The target is an HPt domain-containing protein from Candida/Metschnikowiaceae: MSQEQKEKLEKSGLVEWSVFSELVAMDEDEEEFSKGLCQTFVNQFKETAQEIDDNLKSKNLEKLSSLGHYLKGSAAALGLKSISTQCERIQNYGHRVNFDNFKPEKDVDEETDEFWITLIQDAVNKAKSGFEESKAALDEYFEDEL

The starting binder is an antibody Fv: VH: EVQLVQSGAEVKKPGASVKVSCKASGYTFTSSVMYWVRQAPGQGLEWIGEINPRTGVKNFNEKFKSRATLTVDTSTSTAYLELSSLRSEDTAVYYCARSGPDYYWGQGTLVTVSS VL: DIQMTQSPSSLSASVGDRVTITCKASQNVFIALAWFQQKPGKAPKGLIRSGFALQSGVPSRFSGSGSGTDFTLTISSLQPEDFATYYCQQYEGDPSTFGQGTKVEIK

The site is mostly helical. Target residues Leu23, Met26, Phe33, Leu37, Phe41, Ala77 and Leu78 offer nonpolar surface, while Glu22, His69, Tyr70, Ser74, Glu88 and Asn92 supply polar groups. Binder residues always carry VH or VL and are numbered sequentially along each chain; unprefixed residues are the target's. All structures and effects here are computed predictions, plausible but untested by experiment.

## Mutant 1: VL Ala32Leu

Problem: What does a larger aliphatic side chain do at this CDR-L1 position?

Solution: VL Ala32Leu is a far better predicted binder and becomes the reference, the design that further changes are built on and compared with. The alanine makes no lasting contact, whereas the leucine reaches Gly73. Glycine leaves room on a helix surface, and leucine probably fills it.

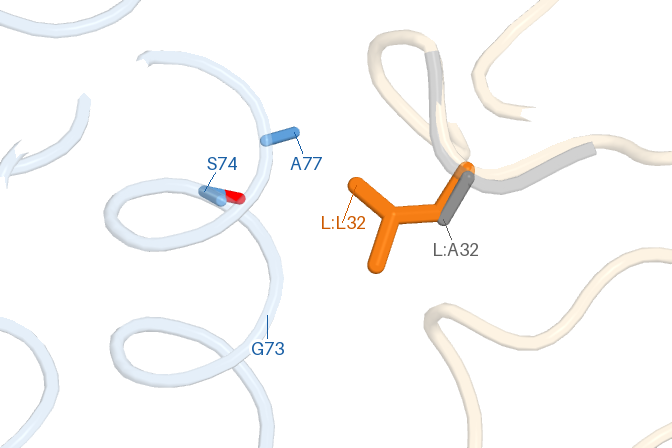
VL Ala32Leu beside Gly73, Ser74 and Ala77, with the old side chain gray, the new one orange and target residues blue. In every panel, a dashed line is a polar contact in that particular model; some don't hold up in repeat predictions, and the text doesn't count them.

## Mutant 2: VL Glu92Arg

Problem: How does a charge reversal in CDR-L3 fare?

Solution: Predicted affinity rises with VL Glu92Arg, which joins the reference. The glutamate hydrogen-bonds to Gln44 and Ser74 and rests against Tyr70. The arginine still lies against Tyr70, but trades those bonds for one to Tyr70 and a backbone hydrogen bond with His69. No salt bridge appears, so fit may matter more than charge.

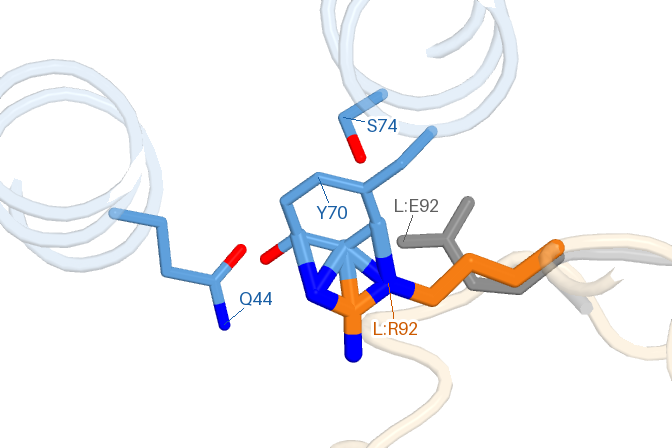
VL Glu92Arg with Gln44, Tyr70 and Ser74.

## Mutant 3: VL Ile31Glu

Problem: What happens when an acid replaces this CDR-L1 isoleucine?

Solution: VL Ile31Glu is predicted to bind far worse. The isoleucine sits against Leu37 and Ala77. With glutamate the antibody docks differently, and the new side chain hydrogen-bonds to His69 and touches Tyr70. The original nonpolar patch likely offers a carboxylate nothing in return for shedding its water.

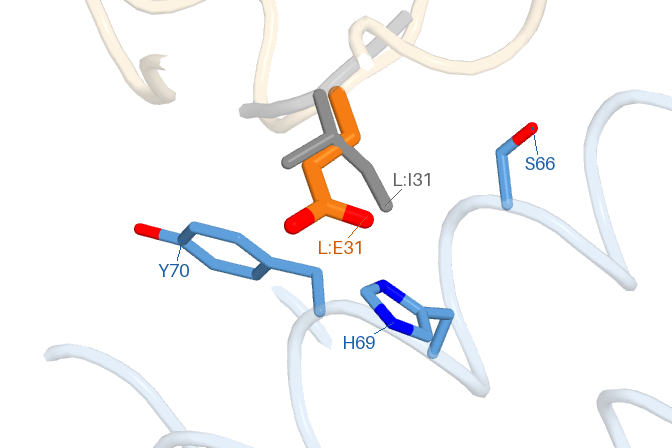
VL Ile31Glu, with the binders superimposed, near Ser66, His69 and Tyr70.

## Mutant 4: VL Phe52Ala

Problem: What follows from trimming a CDR-L2 aromatic side chain to a methyl group?

Solution: The calculation strongly disfavors VL Phe52Ala. The ring spans Glu22, Leu23, Met26 and Phe33, while alanine reaches only Met26, presumably leaving hydrophobic surface uncovered. The backbone hydrogen bond between VL Arg92 and His69 also disappears.

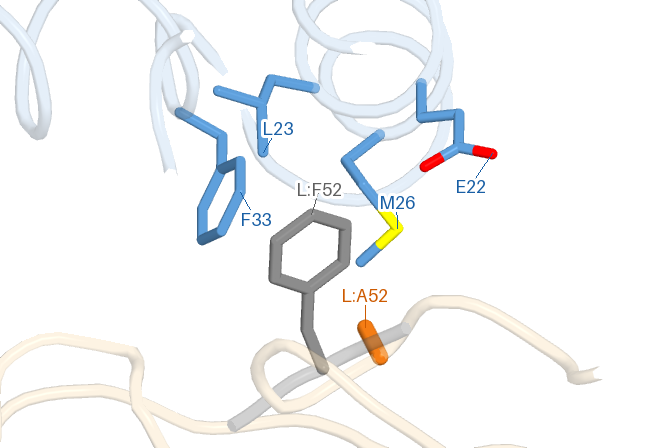
VL Phe52Ala with Glu22, Leu23, Met26 and Phe33.

## Mutant 5: VH Arg54Lys

Problem: Does it matter which basic residue occupies this CDR-H2 position?

Solution: VH Arg54Lys leaves predicted affinity about the same, so the reference keeps arginine. The arginine forms a salt bridge with Glu88, but the shorter lysine finds no consistent partner, and VL Arg92 loses its hydrogen bond to Tyr70. These polar contacts may contribute little, perhaps because water competes for them.

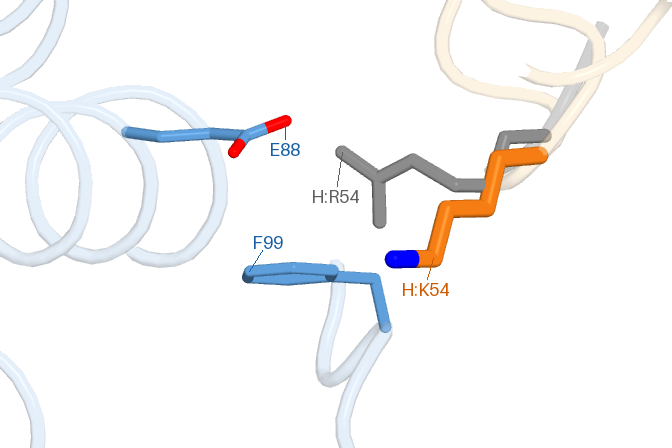
VH Arg54Lys with Glu88 and Phe99.

## Mutant 6: VL Phe52Leu

Problem: How does leucine compare with phenylalanine in CDR-L2?

Solution: VL Phe52Leu is a much poorer predicted binder. Leucine retains Phe33 but lets go of Glu22, Leu23 and Met26, and a new contact between VH Val57 and His95 does not compensate. Together with the alanine result, this suggests that the patch needs the breadth of a ring as well as hydrophobicity.

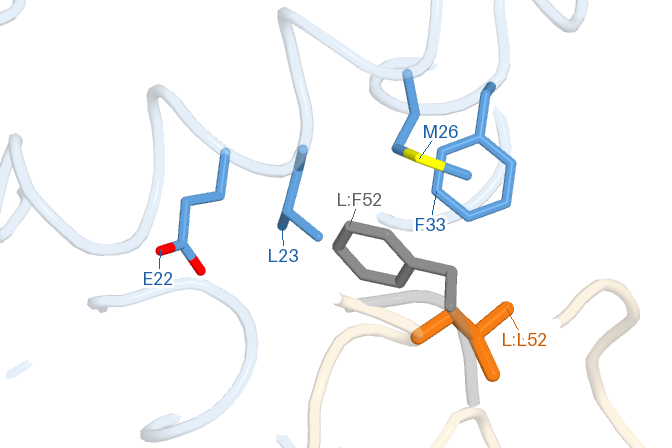
VL Phe52Leu with Glu22, Leu23, Met26 and Phe33.

## Mutant 7: CDR-H2 and CDR-L2

Problem: What comes of VH Thr55Arg + VH Val57Ile + VL Phe52Asn?

Solution: Predicted affinity falls sharply. In the reference, VH Thr55 touches Phe99, VH Val57 meets Asn92 and Val97, and VL Phe52 covers the patch around Met26. The mutant cannot be placed reliably, so its contacts are unknown. Trading the ring for a small polar amide is a plausible cause, given the earlier losses there, but the changes cannot be separated.

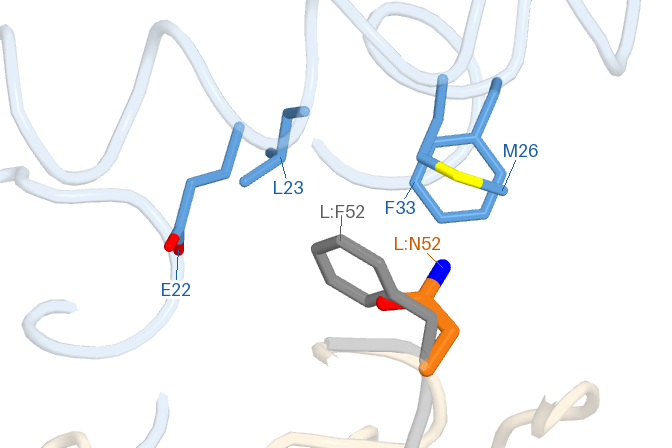
VL Phe52Asn, overlaid on the reference complex, with Glu22, Leu23, Met26 and Phe33.

## Mutant 8: CDR-H2 and CDR-L1

Problem: How does the aliphatic set VH Thr55Leu + VH Val57Ile + VL Phe30Val perform?

Solution: It is expected to reduce affinity greatly. VL Phe30 in the reference lies against Leu37, Thr40, Ser74 and Leu78, a spread that valine is probably too short to cover. No dependable binding geometry emerges, however, and the VH changes near Phe99, Asn92 and Val97 could also contribute.

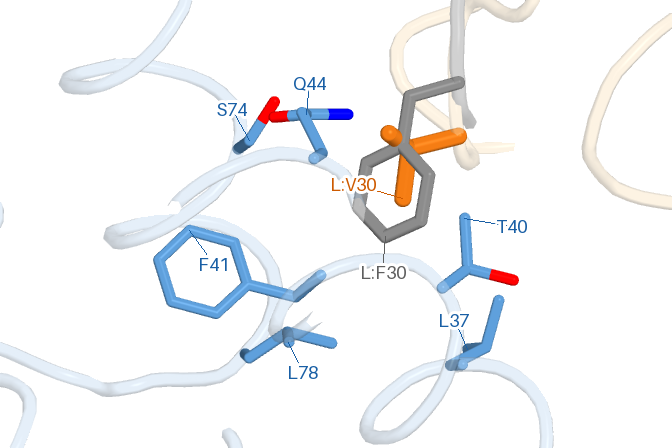
VL Phe30Val with Leu37, Thr40, Ser74 and Leu78.

## Mutant 9: Asparagines and a leucine

Problem: What is the effect of VH Asn59Asp + VL Asn28Val + VL Leu32Phe, in CDR-H2 and CDR-L1?

Solution: This mutant is heavily disfavored by the calculation. Beforehand, VH Asn59 grazes Gln91 and His95, VL Asn28 hydrogen-bonds to Gln44, and VL Leu32 covers Gly73. Afterward, the placement is too uncertain to read. Valine has no side-chain hydrogen bond to offer, phenylalanine may crowd the helix and aspartate adds a charge; any of these could matter.

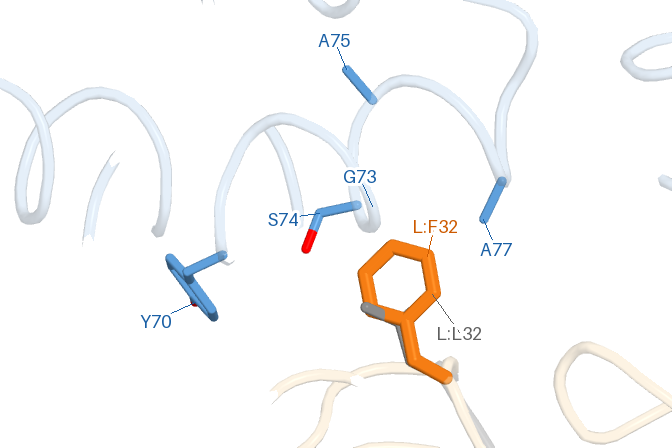
VL Leu32Phe, overlaid on the reference complex, with Tyr70, Gly73, Ser74 and Ala77.

## Mutant 10: Small side chains

Problem: What does VH Ser32Ala + VH Thr55Ser + VL Ala53Val do across CDR-H1, CDR-H2 and CDR-L2?

Solution: Predicted binding is essentially unchanged, and the reference stands. VH position 32 has no persistent target contact with either residue. VH Ser55 meets Phe99 as threonine does, and VL Val53 settles against Glu22, which alanine only brushes. The changes may each be neutral, or their effects may cancel.

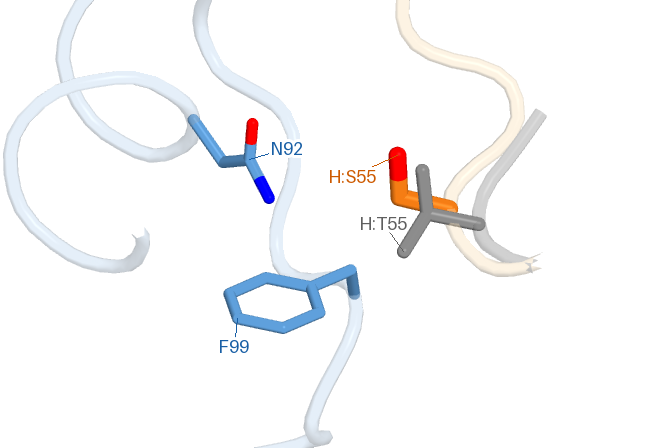
VH Thr55Ser with Asn92 and Phe99.

## Mutant 11: VL Leu32Tyr

Problem: How does a phenol ring compare with the CDR-L1 leucine?

Solution: VL Leu32Tyr is predicted to bind much worse. The leucine's contact with Gly73 gives way to a different docking arrangement, in which tyrosine hydrogen-bonds to Glu140, outside the original site. The space over Gly73 seems to have a preferred size, with alanine underfilling it and tyrosine too bulky.

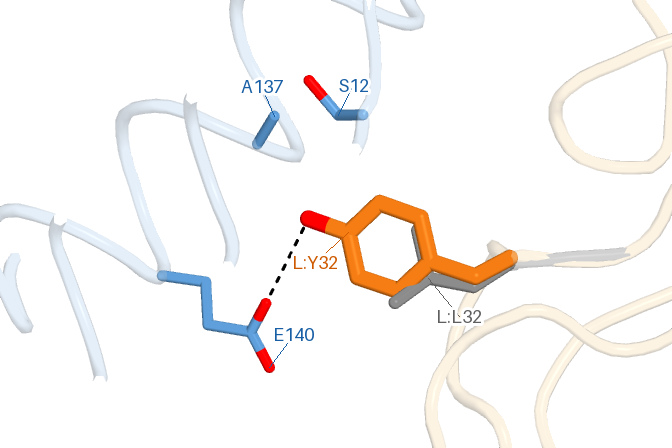
VL Leu32Tyr, with the binders superimposed, near Ser12, Ala137 and Glu140.

## Mutant 12: VL Ile31Tyr

Problem: What about tyrosine one position earlier in CDR-L1?

Solution: With VL Ile31Tyr, predicted affinity falls steeply. Isoleucine nestles against Leu37 and Ala77, whereas the mutant yields no trustworthy complex. A long, rigid ring may not fit where the compact branched side chain does.

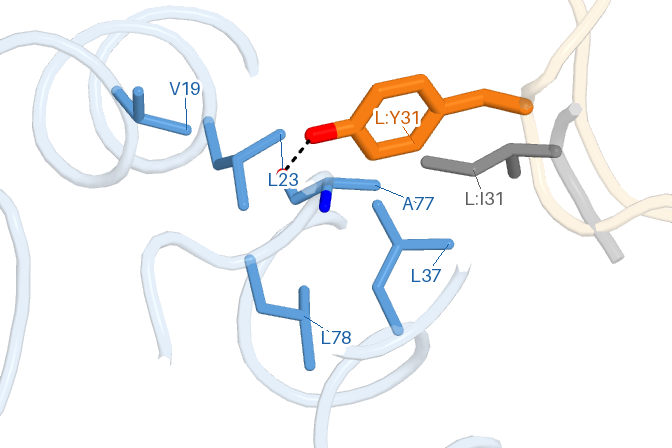
VL Ile31Tyr with Leu23, Leu37, Ala77 and Leu78.

## Mutant 13: VL Phe30Tyr

Problem: What does adding a hydroxyl to the CDR-L1 phenylalanine do?

Solution: VL Phe30Tyr is a far poorer predicted binder. Phenylalanine contacts Leu37, Thr40, Ser74 and Leu78, but the mutant sits differently on the target, with tyrosine against Glu22. The original niche may lack the room or the hydrogen-bond partner that a buried hydroxyl needs.

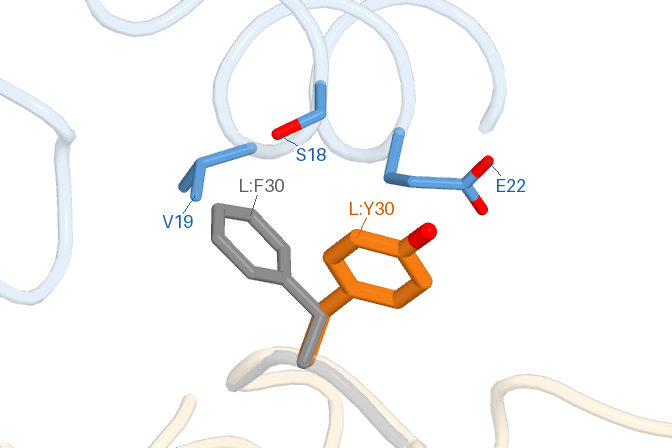
VL Phe30Tyr, with the binders superimposed, near Ser18, Val19 and Glu22.

## Mutant 14: VL Ile31Trp

Problem: How does the largest aromatic side chain fare in place of the CDR-L1 isoleucine?

Solution: VL Ile31Trp is expected to reduce affinity severely. The model gives no reliable placement, so nothing shows what replaces the isoleucine's contacts with Leu37 and Ala77. Since glutamate and tyrosine also fare badly, this position appears to need something both nonpolar and modest in size.

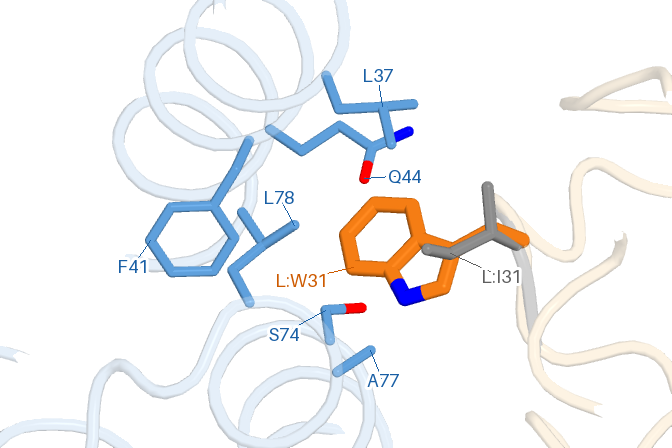
VL Ile31Trp, overlaid on the reference complex, with Leu37, Phe41, Ala77 and Leu78.

## Mutant 15: CDR-L1 and CDR-L3

Problem: What results from VL Val29Ile + VL Tyr91Ser + VL Asp94His?

Solution: The combination is predicted to bind better and becomes the reference. VL Ile29 just reaches Tyr70, where valine has no regular contact. VL Tyr91 and VL Asp94 only skim His69, whereas VL Ser91 makes a backbone hydrogen bond with it and VL His94 leans on it.

Elsewhere, VL Phe30 gains contact with Phe41 and Tyr70, and VL Leu32 with Tyr70, although VL Arg92 loses its hydrogen bond to that tyrosine. The loops may be settling more closely onto the helices, but no single change can take the credit.

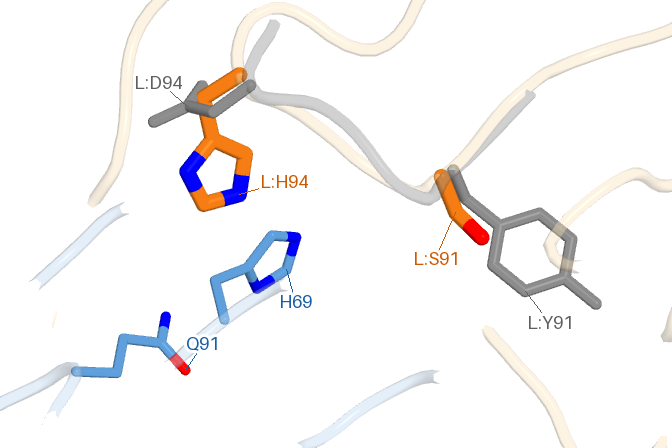
VL Tyr91Ser + VL Asp94His with His69 and Gln91.

## The resulting design

Mutant 15 is the best design overall and a far better predicted binder than the start. Its VH is unchanged, and its VL carries Val29Ile + Ala32Leu + Tyr91Ser + Glu92Arg + Asp94His. Its interface is modelled with confidence.

Final sequence: VH: EVQLVQSGAEVKKPGASVKVSCKASGYTFTSSVMYWVRQAPGQGLEWIGEINPRTGVKNFNEKFKSRATLTVDTSTSTAYLELSSLRSEDTAVYYCARSGPDYYWGQGTLVTVSS VL: DIQMTQSPSSLSASVGDRVTITCKASQNIFILLAWFQQKPGKAPKGLIRSGFALQSGVPSRFSGSGSGTDFTLTISSLQPEDFATYYCQQSRGHPSTFGQGTKVEIK

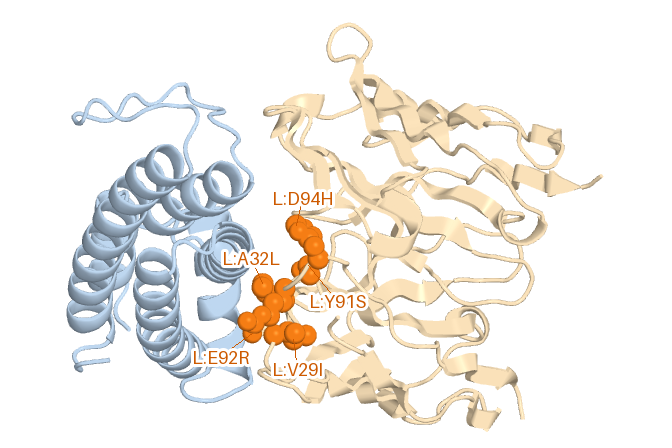
The whole final complex, with the target pale blue, the binder pale orange and side chains that differ from the start as orange spheres.

## What this target wants

The predictions favor closely fitted hydrophobic side chains from VL. VL Phe30 supplies an unsubstituted ring near Phe41 and Leu78, VL Ile31 a compact branch against Leu37 and Ala77, and VL Leu32 a medium-sized cover for Gly73. VL Phe52 spreads a broad ring over Leu23, Met26 and Phe33. In CDR-L3, the calculation prefers a loop that engages His69 and Tyr70 through backbone hydrogen bonds and packing, with VL Arg92 and, tested only together, VL Ser91 and VL His94 alongside VL Ile29 of CDR-L1.

VH looks more tolerant, accepting lysine at position 54 and, in combination, serine at 55. The framework residue VL Arg49 forms a salt bridge with Glu22, but its importance is untested. The predictions argue against shrinking VL Phe52, adding a hydroxyl to VL Phe30, putting an acid or a large ring at VL position 31, and placing tyrosine at VL position 32.